Tuning an antibody Fv against the sulfur reduction protein DsrE

The target, DsrE from Gammaproteobacteria: MTISNTKKDILVFAISDHAEAMRVAAGLTIFGHRVSCIFVDRHIEENAETIENAELLELCEIEPLSILDDANMQQIDQVQFRAELDKSNHILTI

The starting antibody Fv: VH: EVQLQESGPSLVKPSQTLSLTCSVTGDSASNLKLSWIRKFPGNKLEYMGYISQYGSSHYHPSLKSRISITRDTSKNQHYLQLSSVTTEDTATYYCANMPKDYWGEGTLVTVSA VL: DIVLTQSPATLSVTPGDSVSLSCRASQSVDSRLHWYQQKSHESPRLLIKYASSLQSGIPSRFSGSGSGTDFTLSINSVETEDFGMYFCQQSQTVLKTFGGGTKLEIK

Structure prediction before any mutation:
């Protein structure tokens, strides 16, 4: 089976299911893509699943970003948000 | 608002372990993501590593065999240990929360026989 | 490892001069390049985040530009409090790196 060799820039918006958003972002990176993950609606939920998946993000070299003011995520403004959108080939909302 | 303060010995002998504490106080001080950065004589900065809000530690490859970053969540304290030091480890050591640009005042550690 | 090369190593200027500091990355960091100032006996202070976003409380005489591998910090009309070290820093990777620094000093 031939899987695409084309590396993509993928933006994952974490909105409703933080654990799933993080798992998907890590999986896409393992698959060879360059992935950004932006938390949009609230601070990262803290439960066993999100903690495990946050560790996966770190192993995949994914820095979590947020529009929210959070000491544990890099805050982005509208200019930076637009830049993340503009560089992305694909956007996933989870 | 958060305040960071480094503490520990200012003089360490070669081959010993350098041990520093970063005390975190203020509102929202719990489980803070925290980085350690050092400034060498000659004004060069080196990012040493960090501990995540979940307690997972990540180290710069050049230090990986000698460094440990840990925390005690009940005390809101973070710890840096650097083993087998040489005079080349002489530097001012900072703890920082980089997302909010919170930095400690730094502490000079001199490695000398 | 992403290496950041800053030039020049030292800039000697008179207050009122305008200057530009360069930072070149060994590979693309997109817009994830930040600028810090560090004065003698002080902790680093963030000036510009994401190449061009001025941090709150930083004077508007500071500005940043660039993307990919080439970045510039500009200071329009240097003031006496601006002398010190300037570092670029990348956040494309979770383990950050700093540039070698540019010293801005009085002529």
């Amino acid at each position: 089976m031939t899987i695409s060799n084309t590396k993509k820039d993928i933006l994952v918006f974490a909105i409703s299911d933080h654990a799933e958003a993080m798992r998907v972002a890590a999986g896409l990176t393992i698959f060879g893509h360059r992935v950004s993950c932006i938390f949009v609606d609230r601070h990262i939920e803290e439960n066993a699943e999100t903690i495990e998946n946050a560790e996966l993000l770190e192993l995949c070299e994914i820095e979590p970003l947020s529009i929210l003011d959070d000491a544990n995520m890099q805050q982005i403004d509208q200019v930076q948000f637009r830049a993340e959108l503009d560089k992305s080939n694909h956007i996933l909302t989870i | 608002e958060v305040q960071l303060q480094e503490s520990g010995p200012s003089l360490v002998k070669p081959s010993q372990t350098l041990s520093l504490t970063c005390s975190v106080t203020g509102d929202s001080a719990s489980n803070l993501k925290l980085s350690w950065i050092r400034k060498f004589p000659g004004n060069k900065l080196e990012y040493m590593g960090y501990i995540s809000q979940y307690g997972s530690s990540h180290y710069h490859p050049s230090l990986k065999s000698r460094i440990s970053i840990t925390r005690d969540t009940s005390k809101n304290q973070h710890y840096l240990q650097l083993s087998s030091v040489t005079t080349e480890d002489t530097a001012t050591y900072y703890c920082a929360n980089m997302p909010k640009d919170y930095w400690g005042e730094g502490t000079l550690v001199t490695v000398s026989a | 490892d992403i290496v950041l090369t800053q030039s020049p190593a030292t800039l000697s200027v008179t207050p009122g001069d305008s200057v530009s500091l360069s930072c070149r990355a060994s590979q693309s960091v997109d817009s994830r390049l930040h600028w810090y100032q560090q004065k003698s006996h002080e902790s680093p202070r963030l000036l510009i985040k994401y190449a061009s976003s001025l941090q709150s409380g930083i004077p508007s005489r500071f500005s940043g530009s660039g993307s990919g591998t080439d970045f510039t910090l500009s200071i329009n009309s240097v003031e006496t409090e601006d002398f010190g070290m300037y570092f670029c820093q990348q956040s494309q990777t979770v383990l950050k790196t700093f540039g070698g620094g540019t010293k801005l000093e009085i002529k």

The site is a largely acidic stretch of helices and loops. The heavy chain covers target I51, A54, E58 and the loop from D69 to M73, while the light chain meets target E61, Q74, I76, Q80 and E84. Both chains reach target E63. Residues are numbered sequentially along each chain, not by an antibody scheme. All structures and effects described here come from computation, not from experiment.

The first design carries heavy-chain N97→A/P99→L, and its predicted affinity is much lower than that of the start. Leucine trades proline's packing on target A71 for N72 and Q74 while keeping M73, and alanine gives up a hydrogen bond to the target A71 backbone. Losing hold of A71 may be the cost, but either mutation could be responsible.

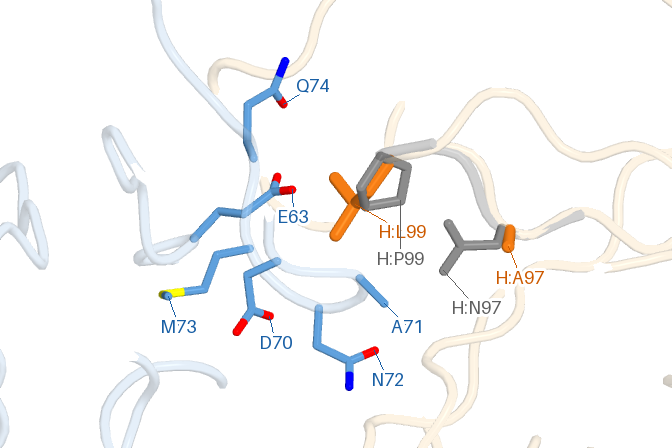
Heavy-chain N97→A/P99→L beside target A71 to Q74, with old side chains in gray, new ones in orange and target residues in blue. Each close-up shows one of several predicted models, with close polar atoms joined by dashes; the description keeps to bonds found in a majority of the models.

Light-chain R32→Y leaves predicted affinity about the same. Arginine hydrogen-bonds to target S36 and forms a salt bridge with E84, but lies near the positive K87. Tyrosine packs against target L65 and hydrogen-bonds to E84, and new bonds to Q74 and Q75 appear elsewhere. Gains and losses seem to cancel, and arginine stays.

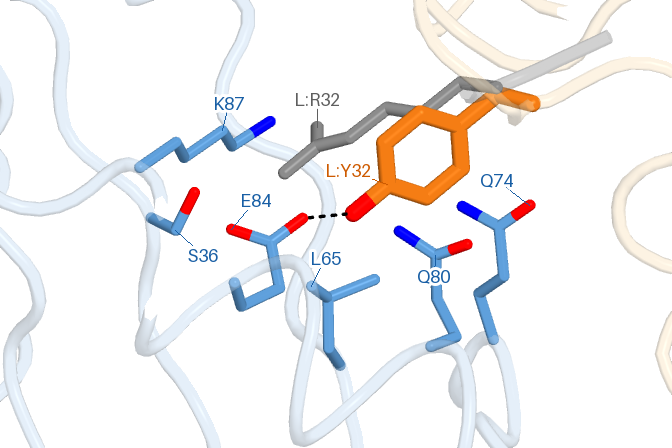
Light-chain R32→Y among target S36, L65, E84 and K87.

With light-chain Y50→T, the modelled interaction gets weaker. The tyrosine lies across target Q74, I76 and Q80, whereas threonine reaches only Q80. The small side chain probably covers too little of this patch.

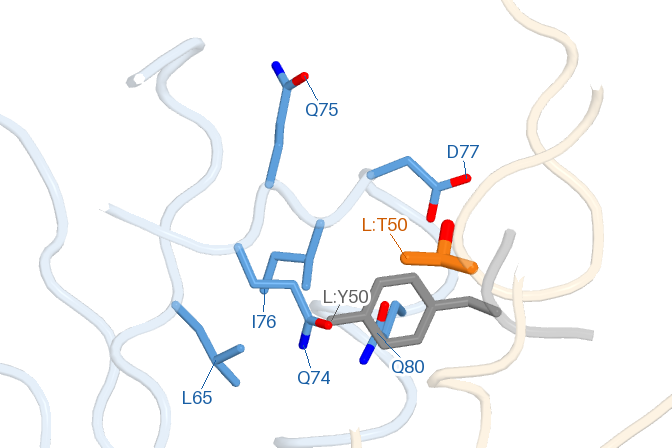
Light-chain Y50→T facing target Q74, I76 and Q80.

The pair heavy-chain Y50→L/light-chain Y50→T is computed to be unfavorable. Leucine loses the tyrosine's packing against target E58. Threonine now hydrogen-bonds to target Q80 but again misses Q74 and I76. Since the threonine is unfavorable alone, the leucine's share is uncertain.

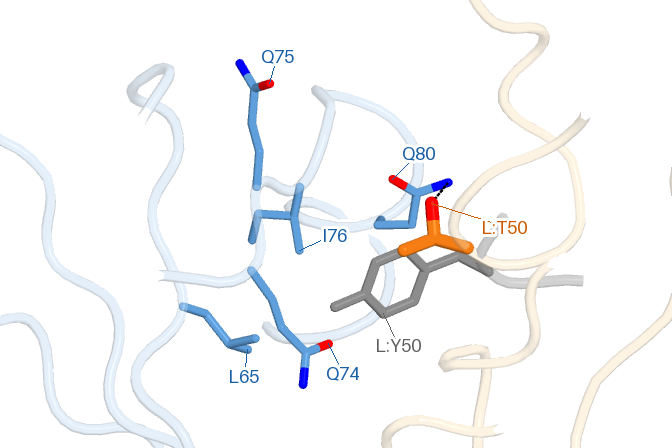
Light-chain Y50→T from the paired design, near target Q74, I76 and Q80.

Heavy-chain K33→R lowers predicted affinity sharply. Arginine preserves the salt bridge to target E63 and the backbone hydrogen bond to N72, losing only the packing against N72. Its broader tip may fit poorly, though so small a change in contacts hardly explains so large an effect.

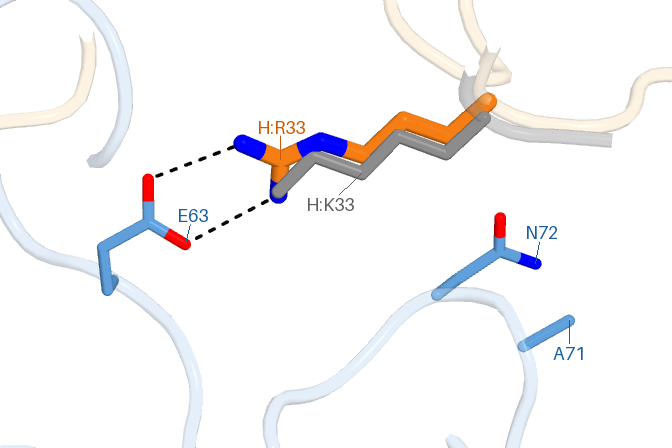
Heavy-chain K33→R with target E63, A71 and N72.

Light-chain S53→N/L95→N is computed to be strongly unfavorable. Beforehand, the serine hydrogen-bonds to target D77 and Q80, and the leucine only grazes target E61. The mutant cannot be placed reliably on the target, so there are no new contacts to interpret. The start remains the best design so far.

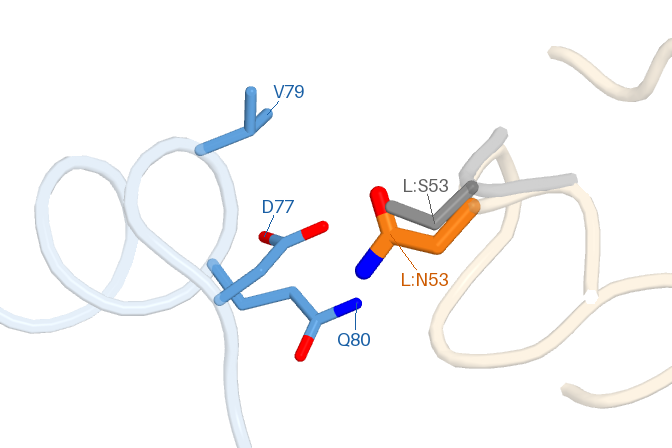
Light-chain S53→N, overlaid on the earlier design's pose, near target D77, V79 and Q80.

With heavy-chain H58→R, predicted affinity is higher. Histidine packs against target E58 and hydrogen-bonds to it, while arginine only brushes target E58 and L59, so the contacts do not explain the gain. A positive charge may simply suit this acidic surface. This becomes the best design so far.

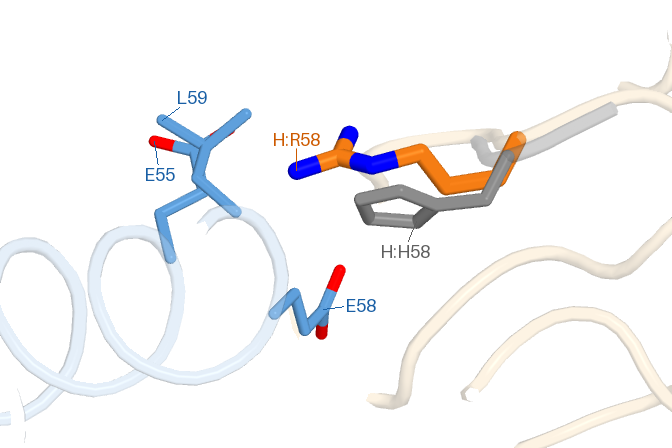
Heavy-chain H58→R beside target E55, E58 and L59.

Adding heavy-chain P99→Y makes the modelled interaction stronger. Here proline rests on target A71, M73 and Q74. Tyrosine keeps these, extends to target N72 and E63, and hydrogen-bonds to E63. A broad ring with a polar tip plausibly suits a loop bordered by a carboxylate. The mutation is carried forward with heavy-chain R58.

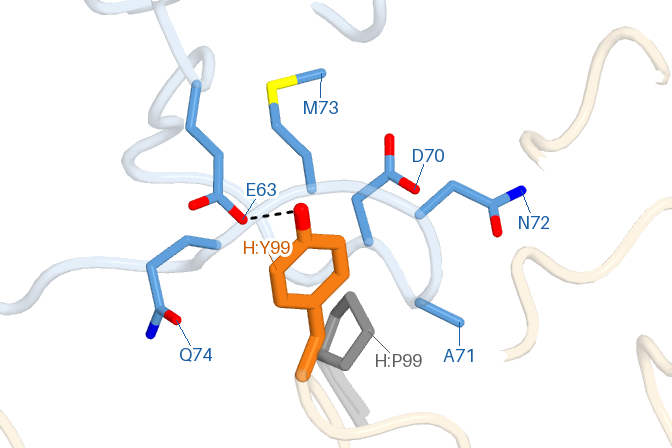
Heavy-chain P99→Y with target E63 and A71 to Q74.

On this background, heavy-chain Y99→I/K100→W gives much lower predicted affinity. Isoleucine still meets target A71 to M73 but loses E63 and Q74. Tryptophan packs against target D70 and A71, but replaces lysine's salt bridge to D69 with a hydrogen bond. Both mutations give up interactions with target acids, a likely cost that cannot be divided between them.

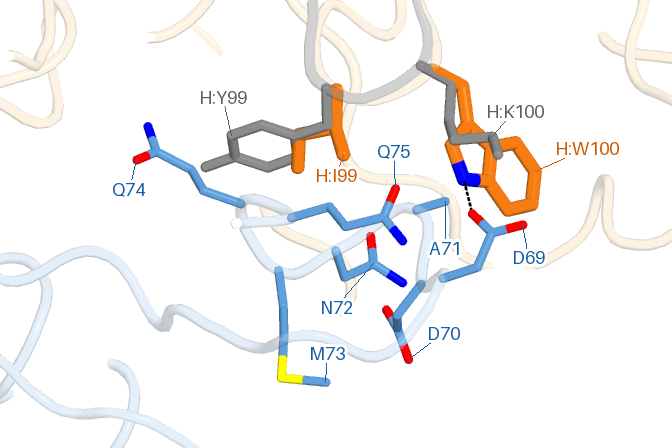
Heavy-chain Y99→I/K100→W along target D69 to Q75.

Light-chain S91→G is computed to be roughly neutral. Serine and glycine alike make only marginal contact with target E63, so there appears to be little to lose. The mutation is not kept.

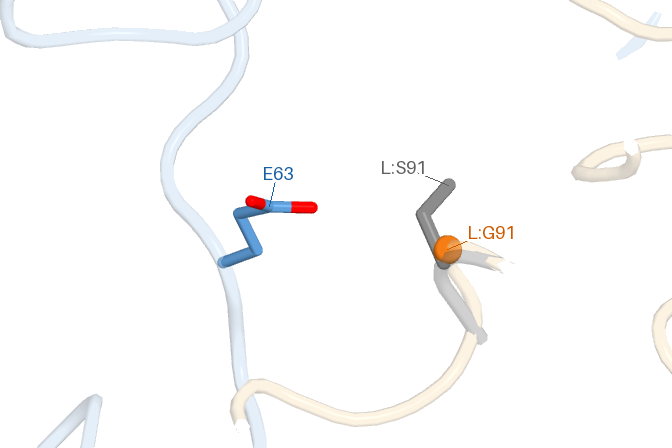
Light-chain S91→G near target E63.

Predicted affinity is also essentially unchanged by light-chain Y50→I/S91→G. Isoleucine packs against target Q74 and Q80, where tyrosine in the best design so far meets I76 and Q80. Because the glycine is neutral alone, a sizeable nonpolar side chain seems able to stand in for the ring. Neither mutation is retained.

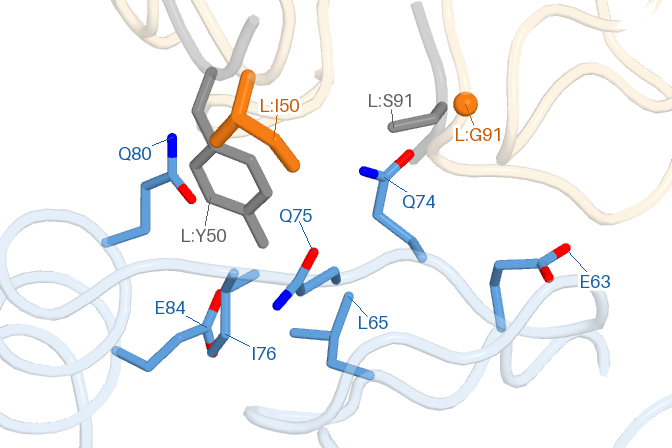
Light-chain Y50→I/S91→G with target E63, Q74, I76 and Q80.

With heavy-chain Y54→G/light-chain K96→R, the modelled interaction weakens. Glycine removes the ring from target I51 and A54, although its backbone and nearby serines gain hydrogen bonds to target E55. Arginine keeps lysine's salt bridge to target E63. Lost nonpolar packing is a likely cause, but the arginine may contribute.

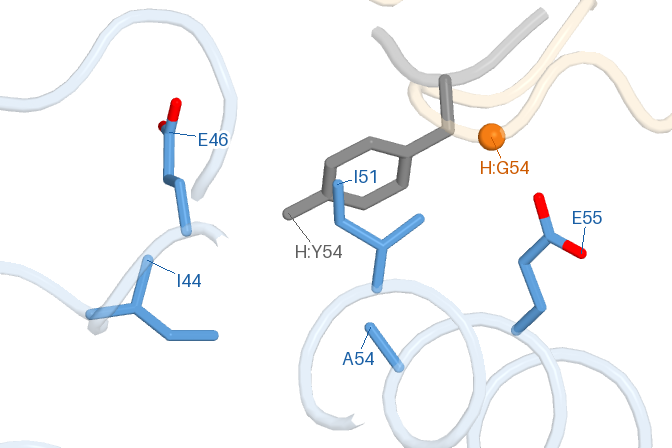
Heavy-chain Y54→G beside target I51, A54 and E55.

Heavy-chain Y50→V/light-chain Y50→P lowers predicted affinity. Valine loses both the packing and the hydrogen bond to target E58, and proline keeps target Q80 but not I76. The salt bridge from light-chain D30 to target R34 also disappears. Either replacement may be too small for the space its tyrosine fills.

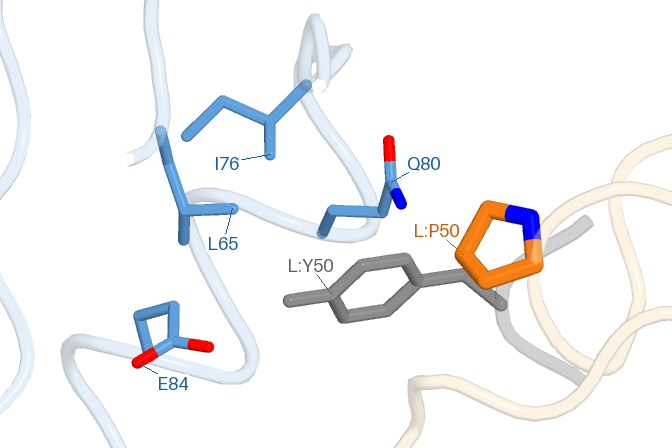
Light-chain Y50→P near target L65, I76 and Q80.

Heavy-chain N97→F is computed to be unfavorable. The hydrogen bond to the target A71 backbone is lost, and the ring finds no lasting contact in return. Like the earlier alanine, phenylalanine has no side-chain donor, which suggests that a small polar group matters here.

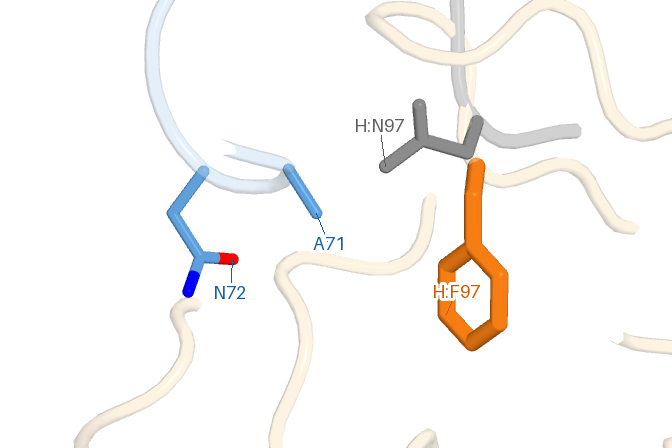
Heavy-chain N97→F beside target A71 and N72.

Heavy-chain N31→Q/Y54→F raises predicted affinity over the best design so far. Glutamine keeps the backbone hydrogen bond to target N72 and, being longer, also bonds to target E46. Phenylalanine retains tyrosine's packing on target I51 and A54 and adds I44 and E46. Either mutation or both may supply the gain, and both are kept.

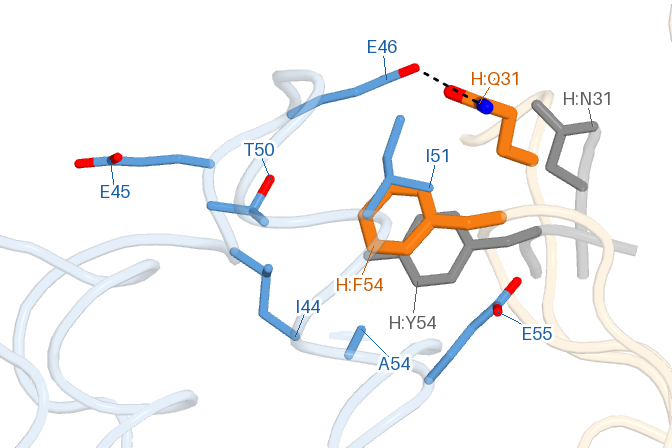
Heavy-chain N31→Q/Y54→F with target I44, E46, I51 and A54.

The best design overall carries heavy-chain N31→Q/Y54→F/H58→R/P99→Y and an unchanged light chain. Its predicted affinity is much higher than that of the start, and its interface is modelled with confidence.

Its sequence: VH: EVQLQESGPSLVKPSQTLSLTCSVTGDSASQLKLSWIRKFPGNKLEYMGYISQFGSSRYHPSLKSRISITRDTSKNQHYLQLSSVTTEDTATYYCANMYKDYWGEGTLVTVSA VL: DIVLTQSPATLSVTPGDSVSLSCRASQSVDSRLHWYQQKSHESPRLLIKYASSLQSGIPSRFSGSGSGTDFTLSINSVETEDFGMYFCQQSQTVLKTFGGGTKLEIK

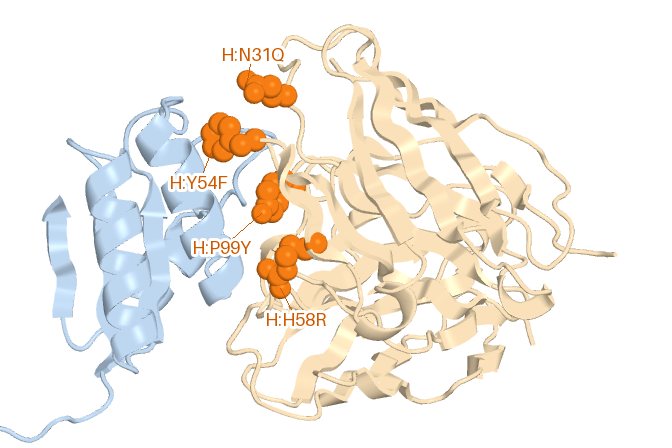
The whole complex, with the target in pale blue, the binder in pale orange and side chains that differ from the start as orange spheres.

Against this target, the predictions favor positive charges and hydrogen-bond donors facing the acids. In the best design, heavy-chain R58 pairs with target E61, heavy-chain K100 with target D69, and light-chain K96 with target E63. Heavy-chain Q31 bonds to target E46, and heavy-chain N97 to the target A71 backbone.

They also favor broad side chains for packing: heavy-chain Y99 between target E63 and the A71 to Q74 loop, heavy-chain F54 on target I44, I51 and A54, and probably heavy-chain Y50 on target E58. Light-chain position 50 suits tyrosine or isoleucine near target Q80, while light-chain 32 and 91 show some tolerance.

The clearest mutations to avoid are arginine at heavy-chain 33, phenylalanine at heavy-chain 97 and threonine at light-chain 50. Paired mutations further caution against stripping out the heavy-chain rings, giving up the salt bridge to target D69, or placing asparagine at both light-chain 53 and 95.